# Interface edits in a minibinder against a Streptomycetaceae antibiotic biosynthesis monooxygenase

Target sequence: MEVFPEMAMDFERTWREVGESISREPDNLGQTLVRDTEEEGVYWVLSDWTSEDRFRAFEVSERHLAHRLKLKPYRRGGAMHVTEVIREIAPA

Starting binder sequence: MTLREYLNEFRRELERRPGVIVDAMIERDRRGRNIPEVVVYLDEAVIPTEAERERVMEEARRRAAEWEARANRLFAPSPEKAIEFRITVMVI

Co-folded model of the target and the binder:
């Protein structure tokens, strides 16, 4: 996500509220918001779900479209893609 | 001009109509096609009748088809990588 830099604190607060709402979805396994250390106003969201199908059902739900509307004033642009975990290696 | 910049122009064009808010993101599908995911929010306080909201929705879908066709001419590298807009409408 690309956020207007002057609105970054308000964005982070609103994202937390949206993220807490999403965390109550039965198929959501957690979310992380990270801020790019080099590009001002750039954020990445990592969202983990029990399956792609469950995520897609949530993605088009009216409750989630309302989440997107709350975040829209802060956003200059966005992109997404879905990935699958094929390997996790625990710390030694 | 990038597809992201093109979509921002599309969004601003639709938002010229009072009561219309547009949020757009680009998803890359499994076949590597770019899918502009576009949500059109219709503000019931500004567009109060169902008949008028239906007319606005029809116009938005017509404009989306025009911009989709042009996007394919400008940005699609081949017919297999065709750009397909995905339009969702929500009354708020």
């Amino acid at each position: 996500m690309e956020v207007f830099p002057e609105m970054a604190m308000d964005f982070e607060r609103t994202w937390r509220e949206v993220g807490e709402s999403i965390s109550r979805e039965p198929d959501n396994l957690g979310q992380t918001l990270v801020r790019d250390t080099e590009e001002e106003g750039v954020y990445w969201v990592l969202s983990d779900w029990t399956s792609e199908d469950r995520f897609r059902a949530f993605e088009v739900s009216e409750r989630h479209l309302a989440h997107r509307l709350k975040l829209k004033p802060y956003r200059r642009g966005g992109a997404m893609h879905v990935t699958e975990v094929i390997r996790e290696i625990a710390p030694a | 001009m990038t597809l992201r910049e093109y979509l921002n122009e599309f969004r601003r064009e639709l938002e010229r109509r009072p009561g219309v808010i547009v949020d757009a993101m680009i998803e890359r599908d499994r076949r590597g096609r770019n899918i502009p995911e576009v949500v059109v929010y219709l503000d019931e306080a500004v567009i109060p009748t169902e008949a008028e909201r239906e007319r606005v929705m029809e116009e938005a879908r017509r404009r989306a088809a025009e911009w989709e066709a042009r996007a394919n001419r400008l940005f699609a590298p081949s017919p297999e990588k065709a750009i397909e807009f995905r339009i969702t409408v929500m009354v708020i």

The target is an antibiotic biosynthesis monooxygenase from Streptomycetaceae, or possibly one domain of it, and the binder is a 92-residue minibinder. All structures and binding outcomes here are computed predictions, with no measurements behind them.

The site on the target has a helical part and a strand part. The helical part presents the charged residues Glu52, Arg56, Glu59, Glu62, Arg68 and Lys72, together with the hydrophobic Leu65 and Leu69. Arg75 lies in a loop leading into the strand, which includes Arg76 through Met80. The binder meets this surface with three strands, its first helix and a loop.

The mutants form a ranked series. Each is made from the current lead, the best design up to that point, and is compared with it.

## The binder's sheet and a loop outside the site

The I26S edit alters the binder's first strand, where Ile26 makes a backbone-to-backbone hydrogen bond with target Met80. For this mutant, the predicted strength of binding stays about the same, and the starting design remains the current lead. Ser26 makes the same bond. Because that bond uses only main-chain atoms, it probably has little need of the hydrophobic side chain.

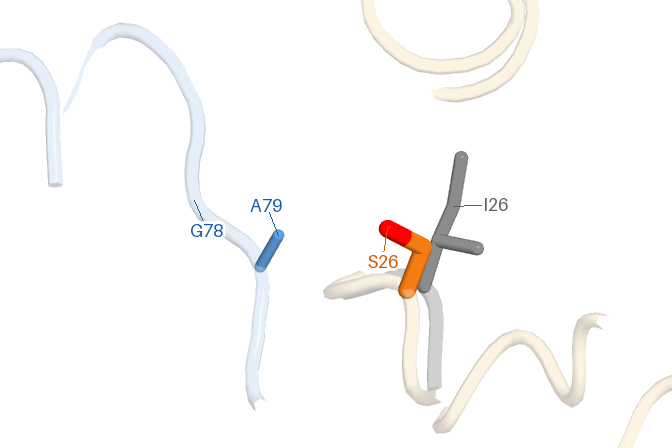
The I26S edit beside target Gly78 and Ala79, with the old side chain in gray, the new one in orange and target residues in blue. Here and below, any dashes link polar atoms that lie close in one sampled model; the description keeps to bonds found in a majority of the models.

M25G changes the adjacent binder residue, Met25, which rests against target Gly78 and Ala79. Set against the current lead, the mutant is predicted to bind far worse, and it is dropped. No reliable bound arrangement emerges, so its contacts are unknown. Methionine plausibly fills the space over these small target residues, whereas glycine would leave it empty and make the binder's strand more flexible.

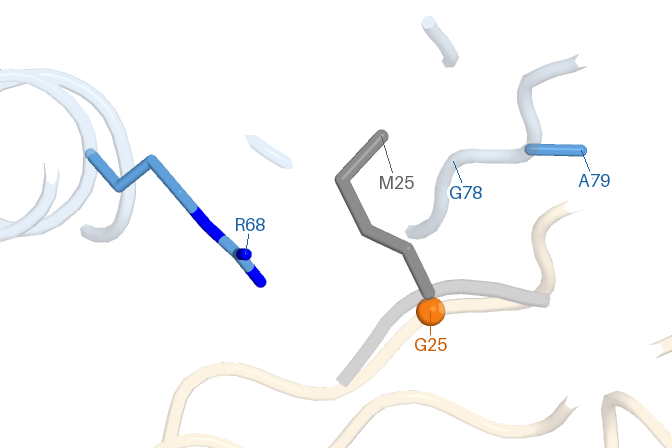
The M25G edit, laid onto the earlier design's pose, with target Arg68, Gly78 and Ala79.

Y41P falls in the binder's second strand, where Tyr41 lies against target Leu65 and Leu69 and hydrogen-bonds to the Leu65 backbone. As a variant of the current lead, Y41P is a weaker binder in the prediction and is not kept. Its position on the target is uncertain. Proline can supply neither the aromatic surface nor the hydroxyl of tyrosine, and it fits poorly in a strand, so lost contact and a disturbed sheet may both contribute.

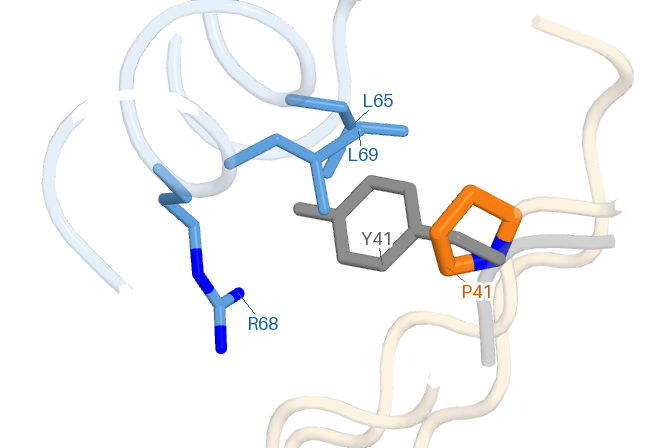
The Y41P edit with target Leu65, Arg68 and Leu69.

D23Q replaces binder Asp23, a first-strand residue that forms salt bridges with target Arg68 and Arg75 and leans on Lys72. The computed effect on binding is strongly detrimental, and Asp23 stays. The mutant cannot be placed on the target with confidence. A likely cause is that neutral glutamine leaves this cluster of basic side chains without the countercharge that aspartate provides.

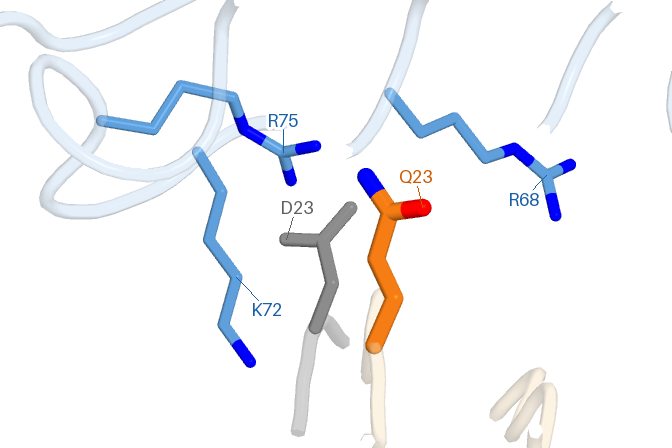
The D23Q edit with target Arg68, Lys72 and Arg75.

K81R sits in a binder loop, where Lys81 has no consistent contact with the target. With this edit swapped in, the design is expected to bind much like the current lead, which is retained. Arg81 also finds no lasting partner, and an exchange of one basic residue for another away from the interface presumably changes little.

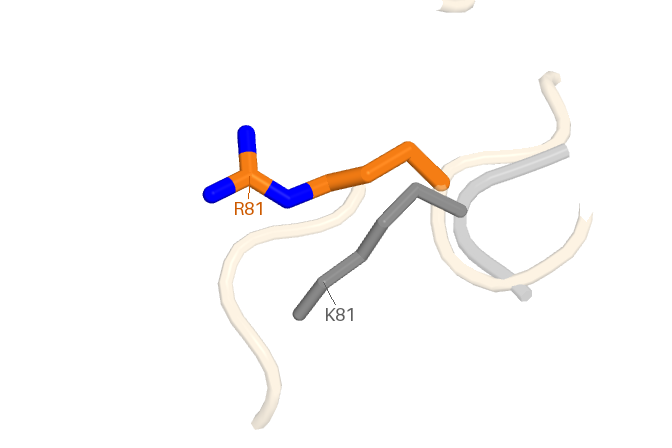
The K81R edit, with no target residue near enough to be drawn.

## Strand positions facing target Arg68 and Lys72

E37D shortens binder Glu37 in the second strand, which forms a salt bridge with target Arg68 while lying near the like-charged target Glu59. The modelled hold on the target becomes much tighter, and this mutant becomes the current lead. Asp37 keeps the salt bridge and adds a backbone hydrogen bond with Arg68, while binder Tyr41 gains a hydrogen bond to the backbone of target Leu69. Glu59 is still close, so the gain more probably reflects a better fit around Arg68 than an escape from repulsion.

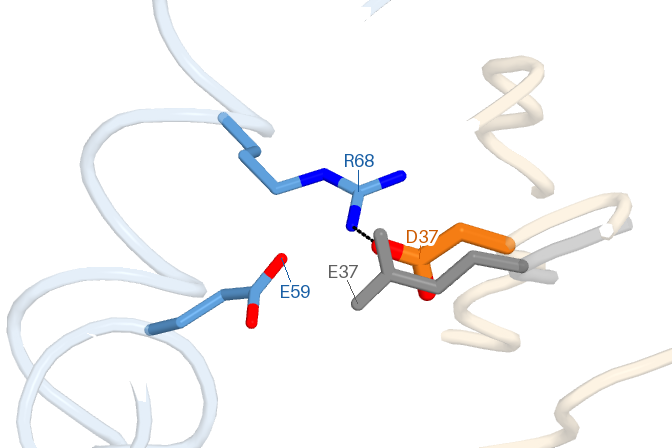
The E37D edit with target Glu59 and Arg68.

D37H edits the same binder position, replacing the aspartate that pairs with target Arg68 near Glu59. For this mutant, predicted binding strength falls sharply, and Asp37 is carried forward. His37 still hydrogen-bonds with Arg68, including through the backbone, but the salt bridge is gone. The repulsion from Glu59 disappears too, which suggests that charge pairing with Arg68 is worth more than that repulsion costs.

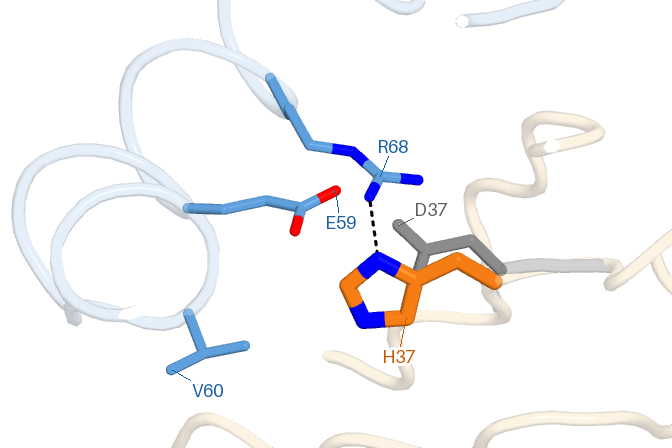
The D37H edit with target Glu59, Val60 and Arg68.

V22A trims binder Val22, a first-strand residue that makes a backbone hydrogen bond with target Lys72. Compared with the current lead, the mutant's computed binding is judged equivalent, and the edit is not adopted. Ala22 preserves the bond, and binder Met25 picks up a contact with target Arg68. As at position 26, a main-chain interaction appears to tolerate a smaller side chain.

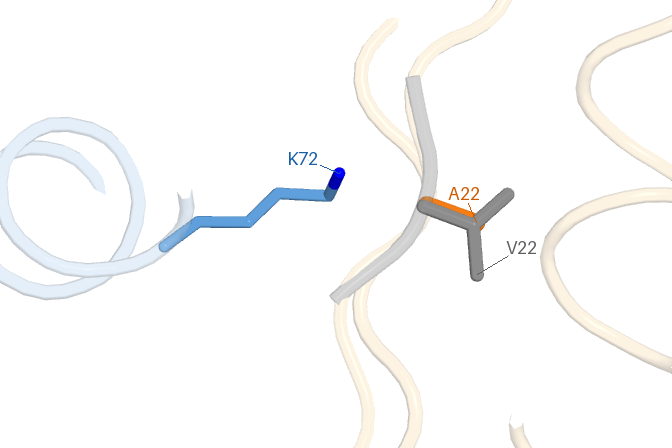
The V22A edit with target Lys72.

## The first strand beside target Arg56 and Met80

E27Y replaces binder Glu27, which forms a salt bridge with target Arg56, rests on Met80 and lies near the like-charged Glu59. The mutant is predicted to be a weaker binder than the current lead and is set aside. Tyr27 hydrogen-bonds to Arg56 and lies against both Arg56 and Met80. Elsewhere, binder Tyr41 loses its bond to the target Leu69 backbone, and binder Arg86 is no longer close to target Arg56. The added packing apparently does not make up for the lost ion pair.

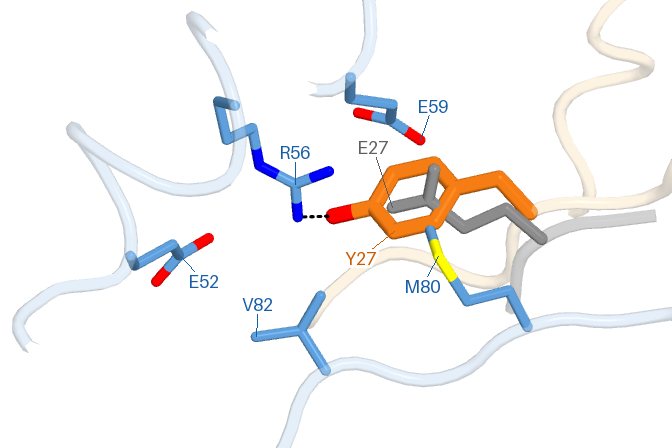
The E27Y edit with target Glu52, Arg56, Glu59, Met80 and Val82.

E27G takes the same glutamate, with its contacts to target Arg56 and Met80, down to no side chain at all. The predicted effect on binding is detrimental, so Glu27 remains. Gly27 only grazes Met80, and binder Arg28 loses its backbone hydrogen bond to that residue. Since a large and a minimal replacement both fare worse, the missing salt bridge is the simplest shared explanation, although glycine may also loosen the strand pairing.

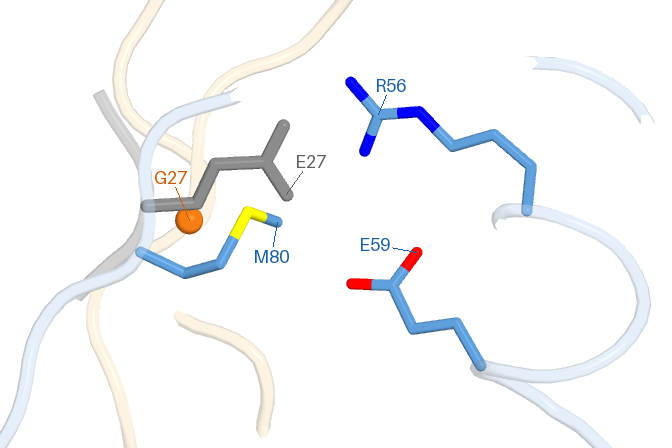
The E27G edit with target Arg56, Glu59 and Met80.

R28M changes binder Arg28, whose backbone pairs with that of target Met80. With methionine swapped in, the design ends up with about the same modelled binding as the current lead, which stays in place. Met28 retains the hydrogen bond, and the positive charge at this position seems to contribute little.

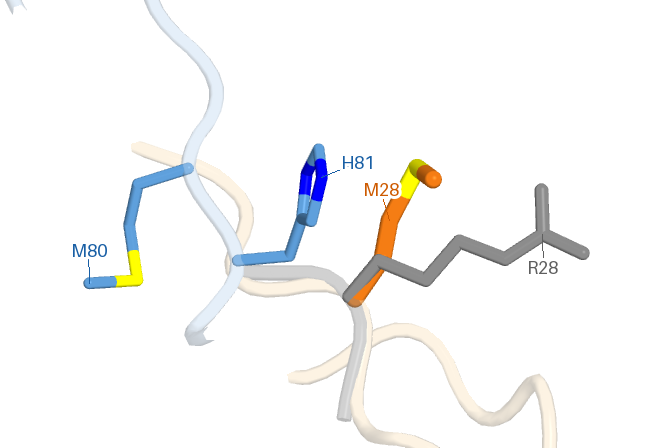
The R28M edit with target Met80 and His81.

R28Q puts a neutral, polar side chain on the same backbone partner of target Met80. The predicted hold is neither tighter nor looser, and Arg28 is kept. Gln28 pairs with Met80 just as arginine and methionine do, consistent with a position that acts through its main chain.

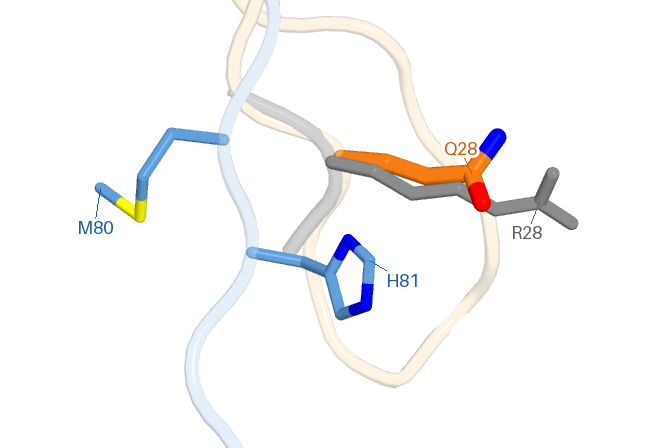
The R28Q edit with target Met80 and His81.

## Contacts from target Arg68 to His81

R4Q lies in the binder's first helix, where Arg4 forms a salt bridge with target Glu2. For this mutant, the predicted strength of binding grows, and it becomes the current lead, carrying E37D+R4Q. Gln4 settles against target Gly77 and hydrogen-bonds to the backbone of Gly78. The Glu2 salt bridge is lost, as is one between binder Arg86 and target Glu59. Glycines leave the main chain accessible, and a close fit by an amide there may be worth more than an ion pair near the end of the target's chain.

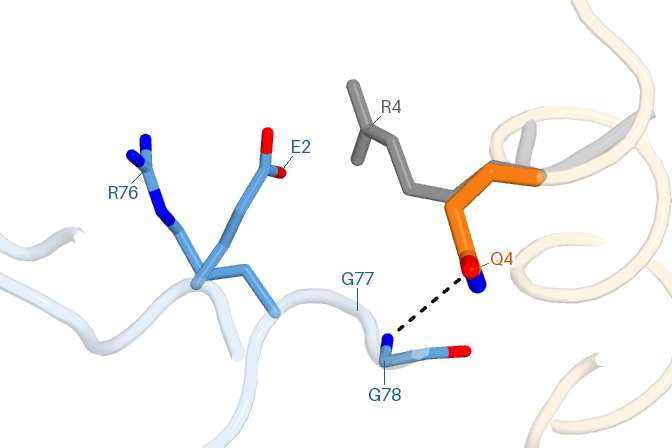
The R4Q edit with target Glu2, Arg76, Gly77 and Gly78.

D23Y places an aromatic ring at binder position 23, where aspartate bridges target Arg68 and Arg75 and touches Lys72. Measured against the current lead in the prediction, its binding is judged worse, and the edit is discarded. Tyr23 lies against these same basic residues without forming salt bridges. Binder Ala24 gains a backbone hydrogen bond with target Arg75, and binder Met25 reaches target Met80. However, binder Ile21 and Met90 lose their packing with target Leu69 and Glu62, respectively, and binder Asp37 loses its backbone bond with Arg68. Taken with D23Q, this points to a need for negative charge that packing does not fully replace.

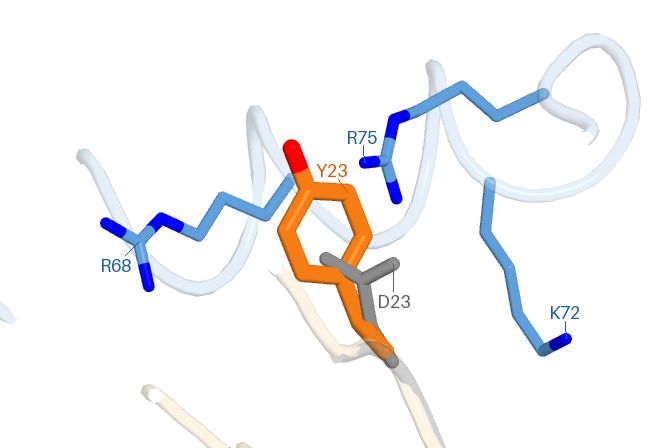
The D23Y edit with target Arg68, Lys72 and Arg75.

A24I enlarges binder Ala24, a first-strand residue in only marginal contact with target Arg68. This mutant is computed to be a stronger binder and takes over as the current lead, now E37D+R4Q+A24I. Ile24 itself still hardly meets Arg68, but its neighbors gain contacts: Met25 with target Arg68 and Arg75, and Ile26 with target Ala79. The benefit is therefore probably indirect. Beta-branched residues favor a strand conformation, and isoleucine may steady this segment so that the flanking side chains sit closer to the target.

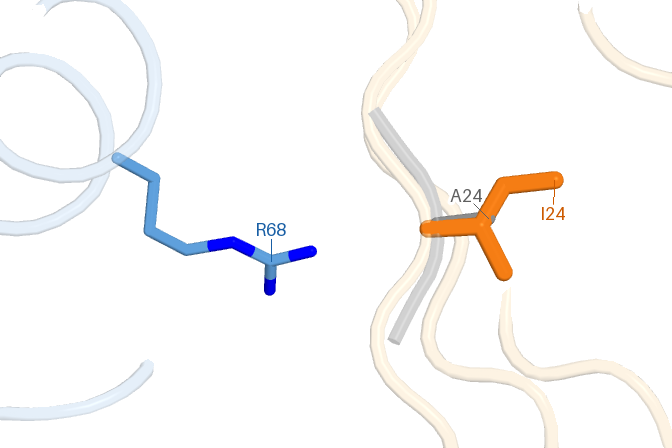
The A24I edit with target Arg68.

R28I introduces isoleucine at binder Arg28, which still shares a backbone hydrogen bond with target Met80. The expected effect on binding is neutral, and the current lead is unchanged. Ile28 maintains the bond, although the salt bridges from binder Arg30 to target Glu52 and from binder Arg86 to target Glu59 disappear. Their loss at no evident cost suggests that these ion pairs are minor contributors.

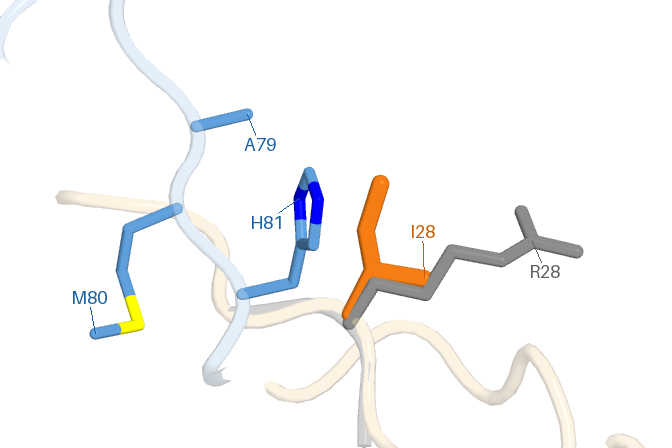
The R28I edit with target Ala79, Met80 and His81.

## The target helix from Leu65 to Lys72

R11E reverses the charge of binder Arg11, a first-helix residue that sits near the similarly positive target Lys72. With glutamate swapped in, the design is predicted to bind about as well as the current lead, and the edit is not carried forward. Glu11 forms a salt bridge with Lys72, and binder Val22 and Ile24 gain backbone hydrogen bonds with target Lys72 and Arg75, respectively. These apparently favorable contacts do not explain the unchanged result.

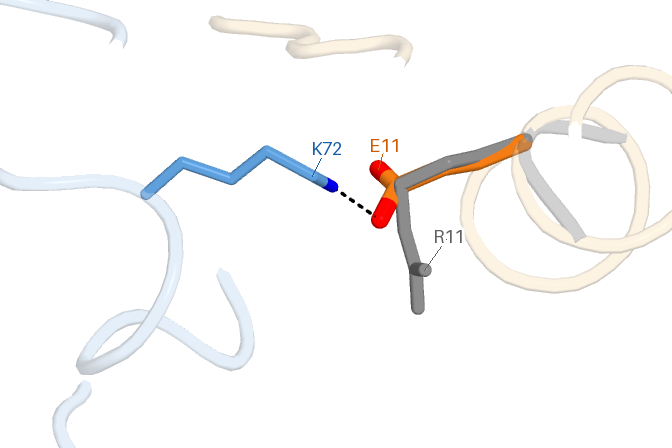
The R11E edit with target Lys72.

I24V removes one carbon from binder Ile24, which only brushes target Arg68. The modelled hold on the target is essentially unchanged, and Ile24 stays. Val24 makes the same slight contact. Valine is also beta-branched, so the result fits the idea that this position matters through its support of the strand.

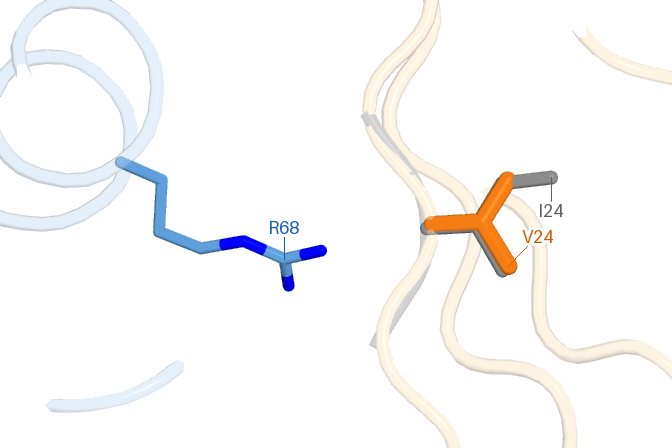
The I24V edit with target Arg68.

Y41T replaces binder Tyr41, which covers target Leu65 and Leu69 and hydrogen-bonds to the Leu65 backbone. For this mutant, predicted binding strength drops steeply, and Tyr41 is retained. Thr41 scarcely reaches Leu69, and binder Ile21 and Ile92 lose their contacts with that leucine as well. The salt bridge from binder Arg86 to target Glu59 also goes, while binder Val22 gains a backbone bond with target Lys72. Threonine suits a strand, so the likely problem, shared with proline, is the absence of a side chain large enough to complete the hydrophobic cluster.

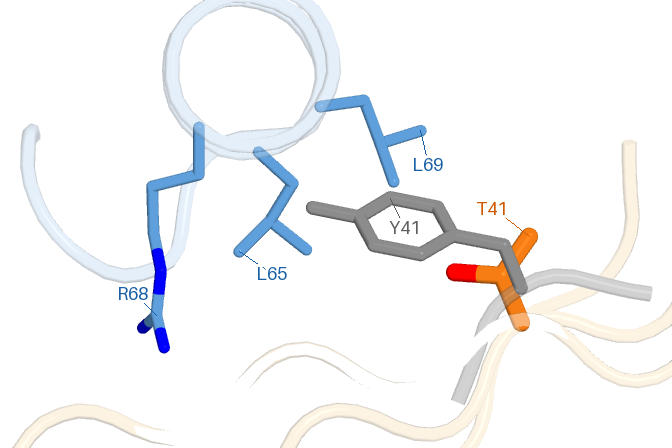
The Y41T edit with target Leu65, Arg68 and Leu69.

## The interface as a whole

The best design of the series is E37D+R4Q+A24I. It is predicted to bind far better than the starting design, and its interface is modelled with confidence.

Final binder sequence: MTLQEYLNEFRRELERRPGVIVDIMIERDRRGRNIPDVVVYLDEAVIPTEAERERVMEEARRRAAEWEARANRLFAPSPEKAIEFRITVMVI

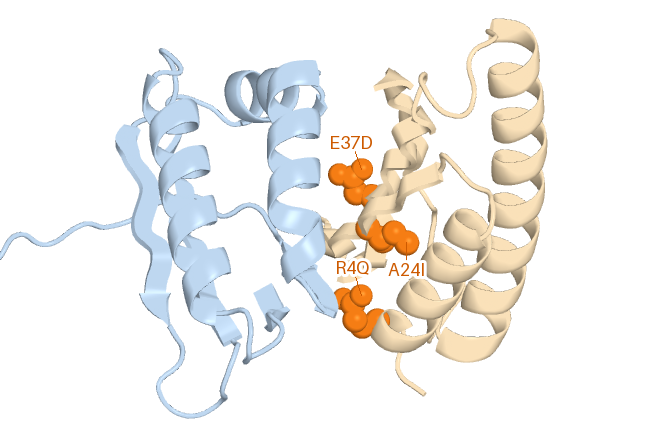
The whole final complex, with the target in pale blue, the binder in pale orange and the side chains changed by E37D+R4Q+A24I as orange spheres.

The predictions favor a binder that meets the target's arginines with acidic side chains. Binder Asp23 pairs with target Arg68 and Arg75, binder Asp37 with Arg68, and binder Glu27 with Arg56. Every replacement tried that removes one of these charges lowers predicted binding, even when it offers hydrogen bonds or packing in return. Length matters too, since aspartate is strongly preferred to glutamate at position 37. Not every ion pair helps, however: adding one between binder position 11 and target Lys72 brings no computed gain.

The predictions also favor covering the target's uncharged surfaces. Target Leu65 and Leu69 suit a large aromatic residue at binder position 41, surrounded by binder Ile21, Val39, Met90 and Ile92. The small residues of the target strand, Gly77 to Ala79, suit a long hydrophobic side chain at binder position 25 and a glutamine at position 4 that can bond to the exposed backbone. A beta-branched isoleucine or valine at binder position 24 appears to support the first strand.

Binder positions 22, 26 and 28 act mainly through the backbone and tolerate the substitutions tried. The changes to avoid, on these predictions, are loss of the acids at positions 23, 27 and 37, glycine or proline in the contacting strands, and a small side chain in place of Tyr41.